Researcher: An aspartate on a loop stands out in the largely hydrophobic site on this bacterial TIGR00725 family protein. The target sequence is: MKQFYKKQPIIGVIGSGLESAYENKAYKMGKFIAKSGCILLTGGGDGIMKAASKGAFEEGGLVIGILPSDGPDDLRYSKRYPNEYVHIPIYTGMSDARNSINIKSSSIIVAFPGGGTLSEIGLAVKNKKPIVVIGWESFGMDDYGRGSRVYHAEDVDVAKEIVERLLSELEG

The starting minibinder, 70 residues long, is: SRILEAYRRQAEFLRRFDLDEPIRRAIFRIEEYVLEAHLERGVDRETYEAAARLVAPALFGRDDYEEYLR

Predicted starting complex, target first:
Amino acid sequence: MKQFYKKQPIIGVIGSGLESAYENKAYKMGKFIAKSGCILLTGGGDGIMKAASKGAFEEGGLVIGILPSDGPDDLRYSKRYPNEYVHIPIYTGMSDARNSINIKSSSIIVAFPGGGTLSEIGLAVKNKKPIVVIGWESFGMDDYGRGSRVYHAEDVDVAKEIVERLLSELEG
Amino acid sequence: SRILEAYRRQAEFLRRFDLDEPIRRAIFRIEEYVLEAHLERGVDRETYEAAARLVAPALFGRDDYEEYLR
């Protein structure tokens, strides 16, 4: 008898910490993640991270931020980390190196365009994590290695469909 | 040290949350990745074990961090 998989999958959302044209779409994705019963995970900053966090927060979802700072008093980051929608901040003290923890902790990653997105795709492939990449069709790469799970989505609605399919696979 | 102080503050912060067990397990797994990453970056095992002793009790109980340490 299968007992209950009452786990709440963690969906990571990654993207620019700077102002982005994708913020409304990130907000919608955060809302969708919460409606799906999943925990939202981000790097805890501004831009895409804050927009997704707001969407999930307003839908009553749990928002975790994996922060670059080593504590709330770390002046290097205190202006922008955590954003106001993070329920649970995880202080790493690892600056940008914390991105691997975001990837390892997520069951599914959704990536919006941003300067760091290419490196995060590589981390997802290395860690065998499914990653849904929105708006990044100009890489020219379609061979990420055998067994890689990189999914390209033109827009947020396609990304939601892919996430739903990936979530159903976790239930199996 | 500065690493232990950061984890002490993290543990104190986590104790203020009333977390359901599935969420506690999720956060503990995240903290395990953080601690392992620090070990890989050259933090010695003694400091790593001290940090683990600060975080795990805030999430679970004393026995859980011993399981993490193997």
């Amino acid at each position: 008898m299968k007992q209950f998989y009452k786990k709440q999958p963690i969906i990571g959302v990654i993207g620019s910490g700077l102002e982005s044209a994708y913020e409304n779409k990130a907000y919608k994705m955060g809302k969708f993640i919460a409606k799906s019963g999943c925990i939202l995970l981000t790097g805890g900053g501004d831009g895409i991270m804050k927009a997704a966090s707001k969407g999930a927060f307003e839908e009553g979802g749990l928002v975790i931020g994996i922060l670059p700072s080593d504590g709330p008093d770390d002046l290097r980051y205190s202006k922008r980390y955590p954003n106001e929608y993070v329920h649970i901040p995880i202080y790493t003290g690892m600056s940008d190196a914390r991105n691997s923890i975001n990837i390892k902790s997520s069951s599914i990653i959704v990536a919006f365009p941003g300067g760091g997105t290419l490196s995060e795709i590589g981390l997802a492939v290395k860690n065998k994590k499914p990653i849904v990449v929105i708006g990044w069709e100009s890489f020219g790469m379609d061979d990420y290695g055998r067994g890689s799970r990189v999914y390209h989505a033109e827009d947020v609605d396609v990304a939601k469909e892919i996430v739903e399919r990936l979530l159903s696979e976790l239930e199996g | 040290s500065r690493i232990l102080e950061a984890y002490r503050r993290q543990a104190e912060f986590l104790r203020r949350f009333d977390l359901d067990e599935p969420i506690r397990r999720a956060i503990f797994r995240i903290e395990e990745y953080v601690l392992e990453a620090h070990l890989e970056r050259g933090v010695d095992r003694e400091t790593y074990e001290a940090a683990a002793r600060l975080v795990a009790p805030a999430l679970f109980g004393r026995d859980d961090y011993e399981e993490y340490l193997r």

How do they meet?

Modeller: All the structures and binding outcomes here come from computation, with nothing measured. The binder's first helix lies along that aspartate, Asp70, and the target strand running from Ile88 to Tyr91. Its second helix covers the target's Ile64, Ile66, Met94 and Ile101.

Researcher: What happens with isoleucine in place of the binder's Ala6?

Modeller: That mutant is expected to be a much stronger binder and becomes the current lead. Both side chains rest against the target's Asp70. The larger, branched isoleucine probably fills the space beside that loop better than alanine's methyl group.

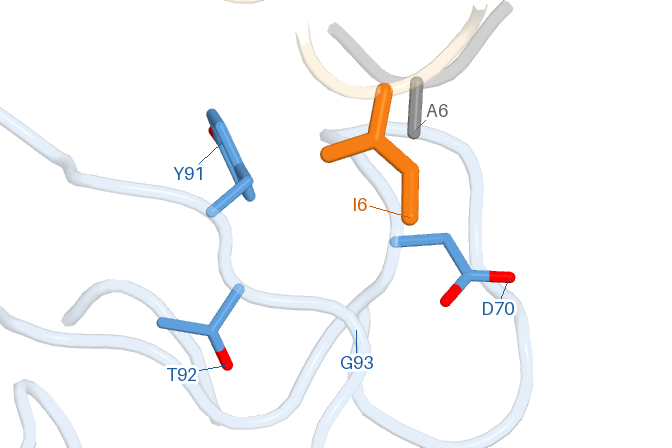
Isoleucine (orange) in place of Ala6 (gray), with the target's Asp70, Tyr91 and Thr92 in blue. The close-ups each come from a single predicted structure, whose polar contacts are dashed; the discussion ignores those that don't recur across predictions.

Researcher: And leucine in place of Ile30, on the second helix?

Modeller: It is predicted to be very harmful, so isoleucine stays. Leucine still reaches the target's Ile10 and Ile64, but trades Ile66 and Ile90 for Leu41 and Ser105. The side chains are isomers, which suggests this hydrophobic patch is sensitive to where the branch falls.

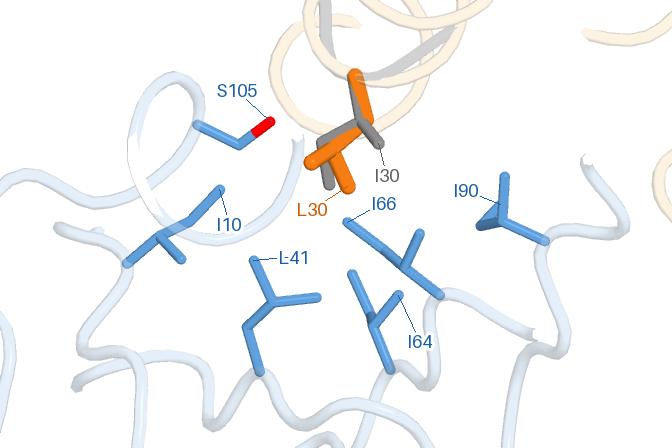
Leucine in place of Ile30, among the target's Ile10, Leu41, Ile64, Ile66, Ile90 and Ser105.

Researcher: What about phenylalanine in place of Glu21, on the same helix?

Modeller: Expect a weaker binder than the current lead. Glutamate only grazes the target's Phe4, whereas the new ring lies against Tyr5. That contact doesn't explain the decline, though losing a charged surface residue may carry a cost.

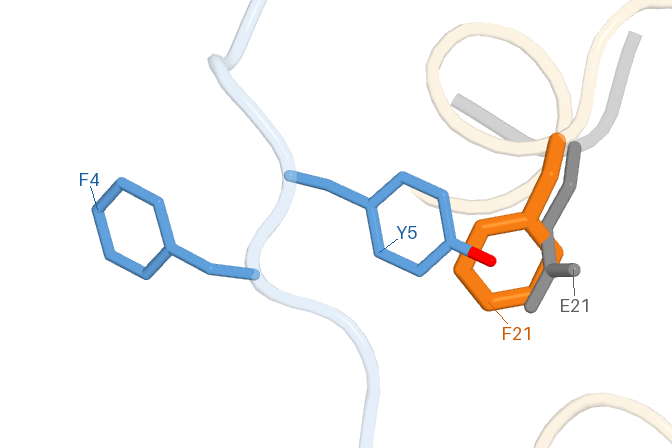
Phenylalanine in place of Glu21, near the target's Phe4 and Tyr5.

Researcher: How does isoleucine in place of Leu14 fare, on the first helix?

Modeller: The prediction is that it's harmful. Leucine just brushes the target's Ile88, and isoleucine makes no lasting contact. Branching close to the backbone may shorten its reach or suit the helix less well.

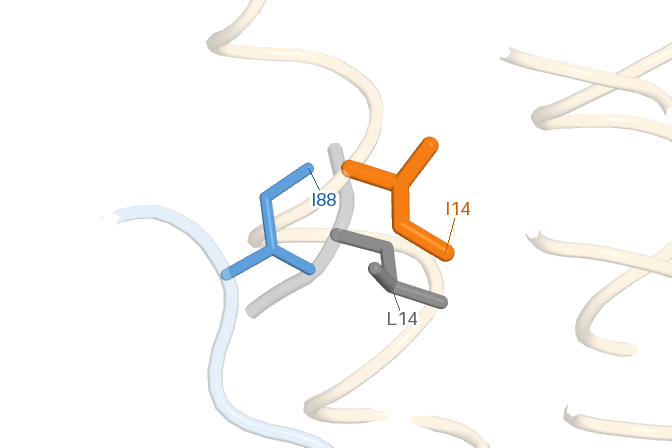
Isoleucine in place of Leu14, near the target's Ile88.

Researcher: Suppose the first helix has methionine in place of Gln10.

Modeller: A weaker binder is expected. Glutamine hydrogen-bonds to the target backbone at Pro89 and Tyr91 while leaning on Ile90. Methionine keeps the Ile90 contact but has no amide to make those bonds, the likely cause. Elsewhere, the binder's Arg25 meets the target's Phe4, and the binder's Phe17 leaves Ile88.

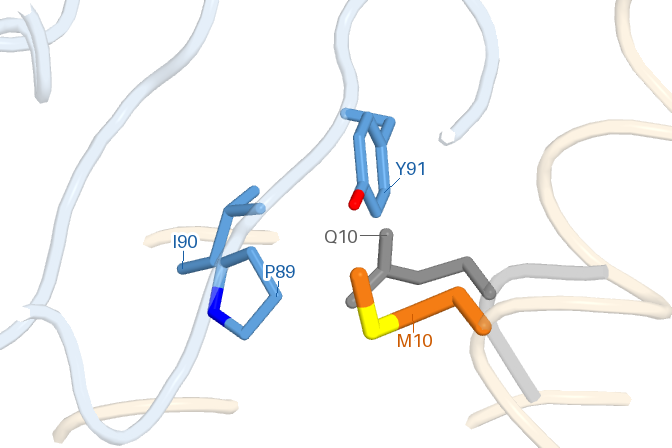
Methionine in place of Gln10, beside the target's Pro89, Ile90 and Tyr91.

Researcher: What does arginine in place of the current lead's Ile6 do?

Modeller: It is predicted to be severely harmful. Arginine keeps isoleucine's contact with the target's Asp70 and adds a salt bridge, while the binder's Arg2 no longer sits near the target's like-charged Arg76. Both look favorable, so the contacts don't account for the result. Perhaps a long, charged side chain pays too much in lost hydration and flexibility here.

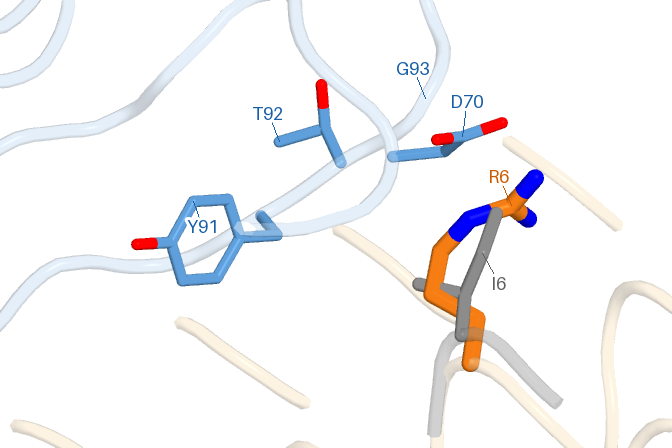
Arginine in place of Ile6, with the target's Asp70, Tyr91 and Thr92.

Researcher: Take two substitutions together: phenylalanine in place of Gln10 and tryptophan in place of Ile27.

Modeller: This mutant is expected to be a far weaker binder. In the current lead, Gln10 bonds to the target's backbone and Ile27, on the second helix, rests on the target's Ile88. The mutant can't be placed reliably, so its contacts are unknown. The bulky rings may crowd the interface, but neither can be blamed individually.

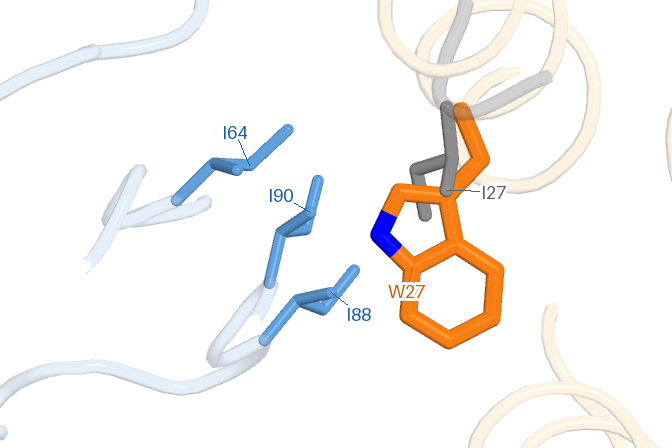
Tryptophan in place of Ile27, with the target's Ile64, Ile88 and Ile90.

Researcher: How about glutamine in place of Ile6 with leucine in place of Val34?

Modeller: Together they are predicted to be harmful. Glutamine keeps the contact with the target's Asp70, adds Thr92, and hydrogen-bonds to the backbone of Tyr91 and Thr92. Leucine, on the second helix, touches the target's Thr92 and Ile101 just as valine does. The contacts offer no clear cause, and either substitution could be responsible.

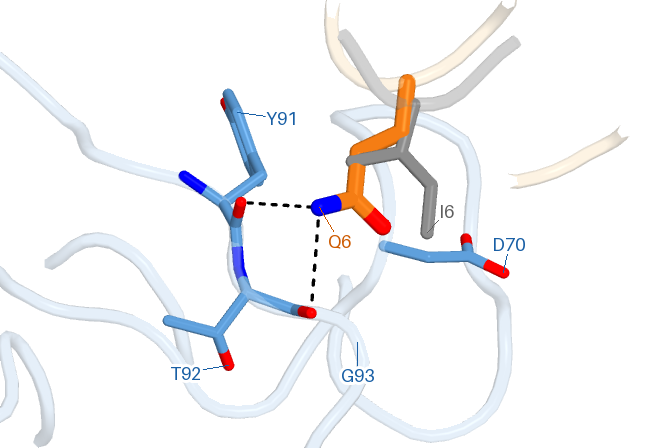
Glutamine in place of Ile6, with the target's Asp70, Tyr91 and Thr92.

Researcher: And methionine in place of Phe13, on the first helix?

Modeller: That is predicted to be harmless, though no gain, so phenylalanine stays. Both side chains lie against the target's Pro89, suggesting that a nonpolar surface serves here even without an aromatic ring.

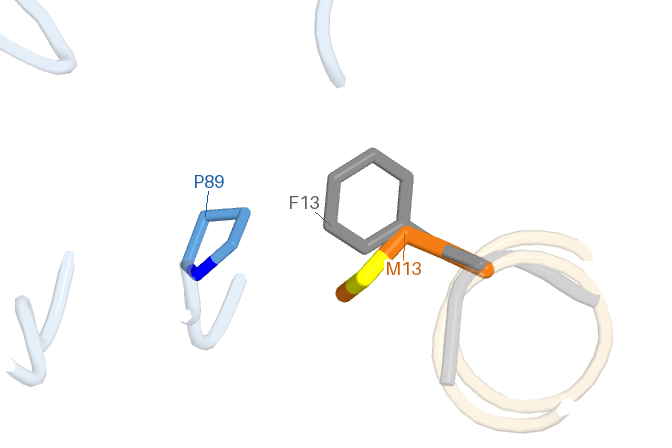
Methionine in place of Phe13, beside the target's Pro89.

Researcher: What comes of phenylalanine in place of Glu31, on the second helix?

Modeller: It gives what is expected to be a weaker binder. Glutamate hardly reaches the target's Ile90, and phenylalanine settles against it, but the binder's Ile27 loses the target's Ile88. The ring may win its contact by disturbing the packing nearby.

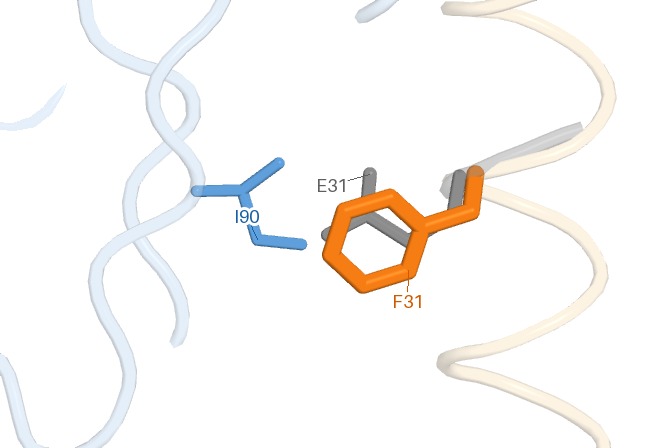
Phenylalanine in place of Glu31, beside the target's Ile90.

Researcher: What about glutamate in place of Gln10?

Modeller: This substitution is predicted to be harmful. Glutamine's bonds to the target backbone disappear, and glutamate only skims the strand from Ile88 to Tyr91. The binder's Phe17 and Leu19 also lose the target's Ile88. Despite its similar shape, a carboxylate cannot donate hydrogen bonds, which probably matters beside backbone carbonyls.

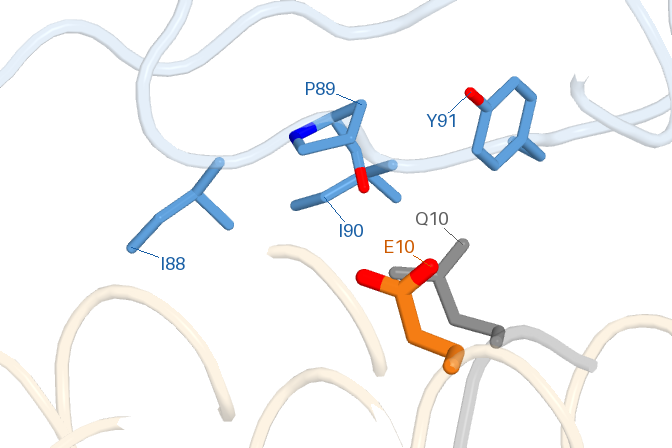
Glutamate in place of Gln10, along the target's Ile88, Pro89, Ile90 and Tyr91.

Researcher: And tyrosine in place of Leu14?

Modeller: The mutant is expected to be a stronger binder and takes over as the current lead. Leucine brushes the target's Ile88, and tyrosine brushes Ile88 and Ile90, still lightly. However, the binder's Arg2, Gln10 and Phe13 gain packing against the target's Asp70, Tyr91 and Ile88, respectively. The ring may therefore help indirectly, by seating the first helix better.

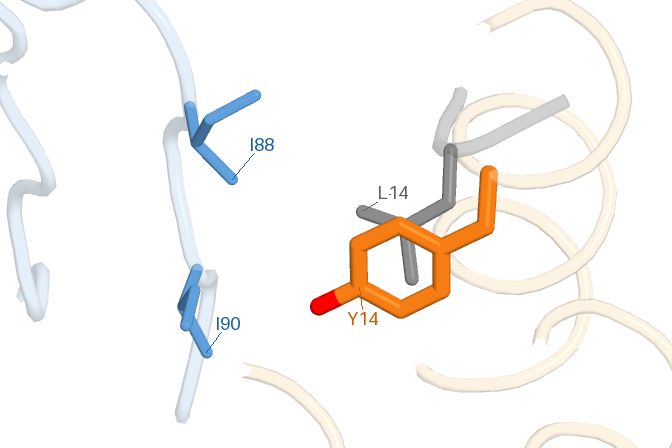
Tyrosine in place of Leu14, near the target's Ile88 and Ile90.

Researcher: Does leucine in place of Tyr33, on the second helix, change anything?

Modeller: Very little: it is predicted to be harmless, and the current lead stands. Leucine lies against the target's Lys104 and Ser105 as tyrosine does, so the ring and hydroxyl seem dispensable.

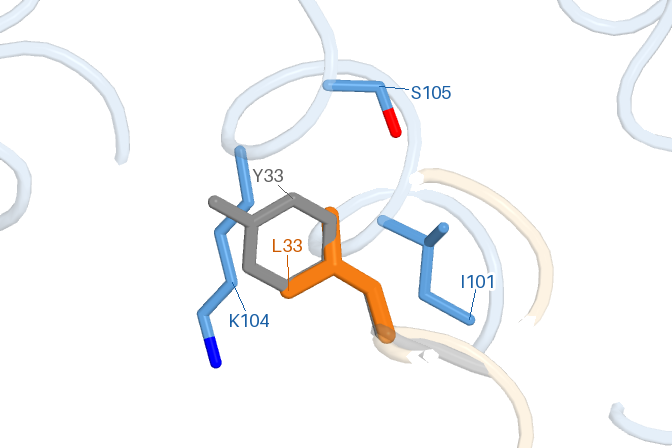
Leucine in place of Tyr33, with the target's Ile101, Lys104 and Ser105.

Researcher: What of asparagine in place of Gln10, combined with methionine in place of Phe17, in the binder's loop?

Modeller: The pair is predicted to be helpful, and both substitutions enter the current lead. Asparagine keeps the hydrogen bond to the target's Tyr91 backbone, but gives up the bond to Pro89 and the packing on Tyr91. Methionine loses phenylalanine's contact with the target's Ile88 and finds no stable replacement. Meanwhile the binder's Ile6 gains the target's Thr92. A shorter amide might let the helix sit closer, but the credit can't be assigned to either substitution.

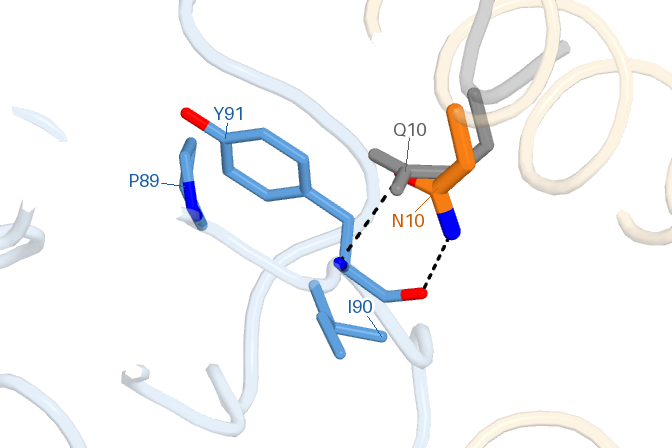
Asparagine in place of Gln10, beside the target's Pro89, Ile90 and Tyr91.

Researcher: How does isoleucine in place of Val34 do?

Modeller: It is expected to be neither a stronger nor a weaker binder, so valine remains. Both touch the target's Thr92 and Ile101. The binder's Arg9 gains a salt bridge to the target's Asp73, and the binder's Ile30 and Tyr33 pick up Ser105 and Ile101. Against that, the binder's Ala37 and Arg41 lose Ile101 and Met94. These shifts may roughly cancel.

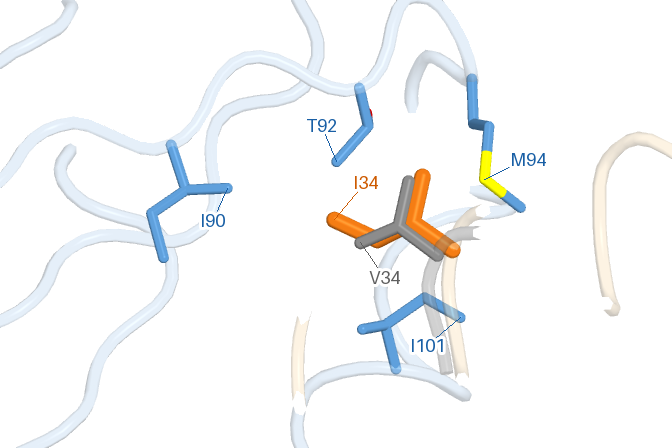
Isoleucine in place of Val34, with the target's Ile90, Thr92, Met94 and Ile101.

Researcher: And lysine in place of Ile6 together with tyrosine in place of Phe13?

Modeller: A much weaker binder is expected. Lysine keeps the target's Asp70 and Thr92, exchanging isoleucine's packing on Tyr91 for a backbone hydrogen bond. Tyrosine keeps the target's Pro89 but loses Ile88. The binder's Ile30 gains Ser105, while its Ala37 and Arg41 lose Ile101 and Met94. The result echoes arginine at position 6, though the tyrosine could contribute too.

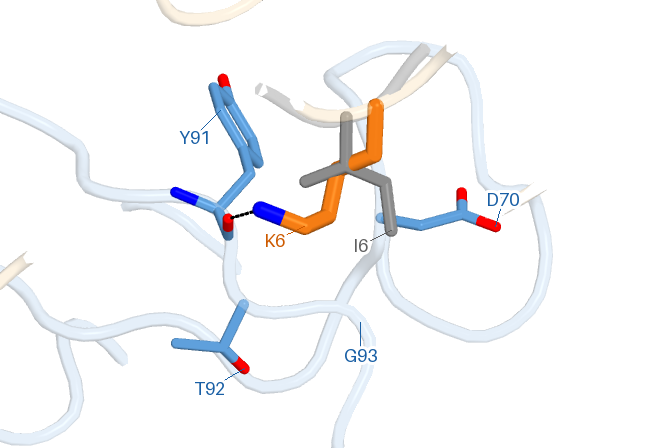
Lysine in place of Ile6, with the target's Asp70, Tyr91 and Thr92.

Researcher: Which design comes out best overall?

Modeller: The one carrying Ile6, Asn10, Tyr14 and Met17. It has a confidently modelled interface and is expected to be a much stronger binder than the starting design. Its sequence is: SRILEIYRRNAEFYRRMDLDEPIRRAIFRIEEYVLEAHLERGVDRETYEAAARLVAPALFGRDDYEEYLR

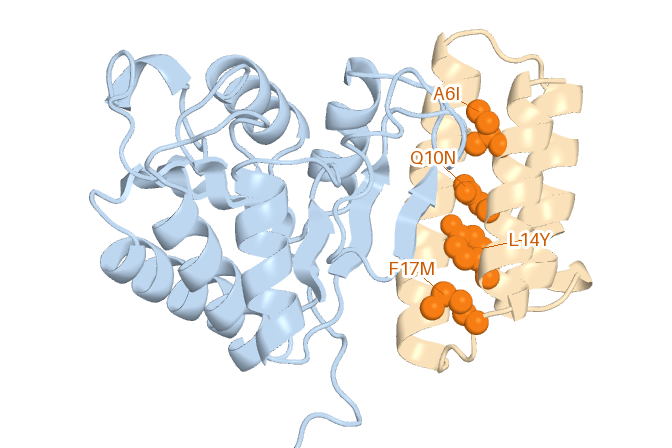
The final complex, with the target in pale blue, the binder in pale orange and the substituted side chains as orange spheres.

Researcher: So what does this target want from a binder?

Modeller: On the first helix, the predictions favor isoleucine at position 6, against the target's Asp70, Tyr91 and Thr92, and a neutral amide at 10 that bonds to the Tyr91 backbone. Phenylalanine or methionine suits 13, over the target's Pro89, and tyrosine is preferred at 14.

On the second helix, they favor isoleucine at 30, against the target's Ile64, Ile66 and Ile90. Position 33 accepts tyrosine or leucine, and 34 valine or isoleucine. The binder's Ile23 and Ile27 cover the target's Leu62 and Ile88, while its Ala37, His38 and Arg41 gather around Met94, with His38 bonding to the Thr92 backbone. None of these was varied alone.

The predictions argue against arginine at 6, despite the neighboring aspartate, and less conclusively against lysine or glutamine there. They also disfavor methionine or glutamate at 10, isoleucine at 14, leucine at 30, phenylalanine at 21 or 31, and bulky rings at 10 and 27 together.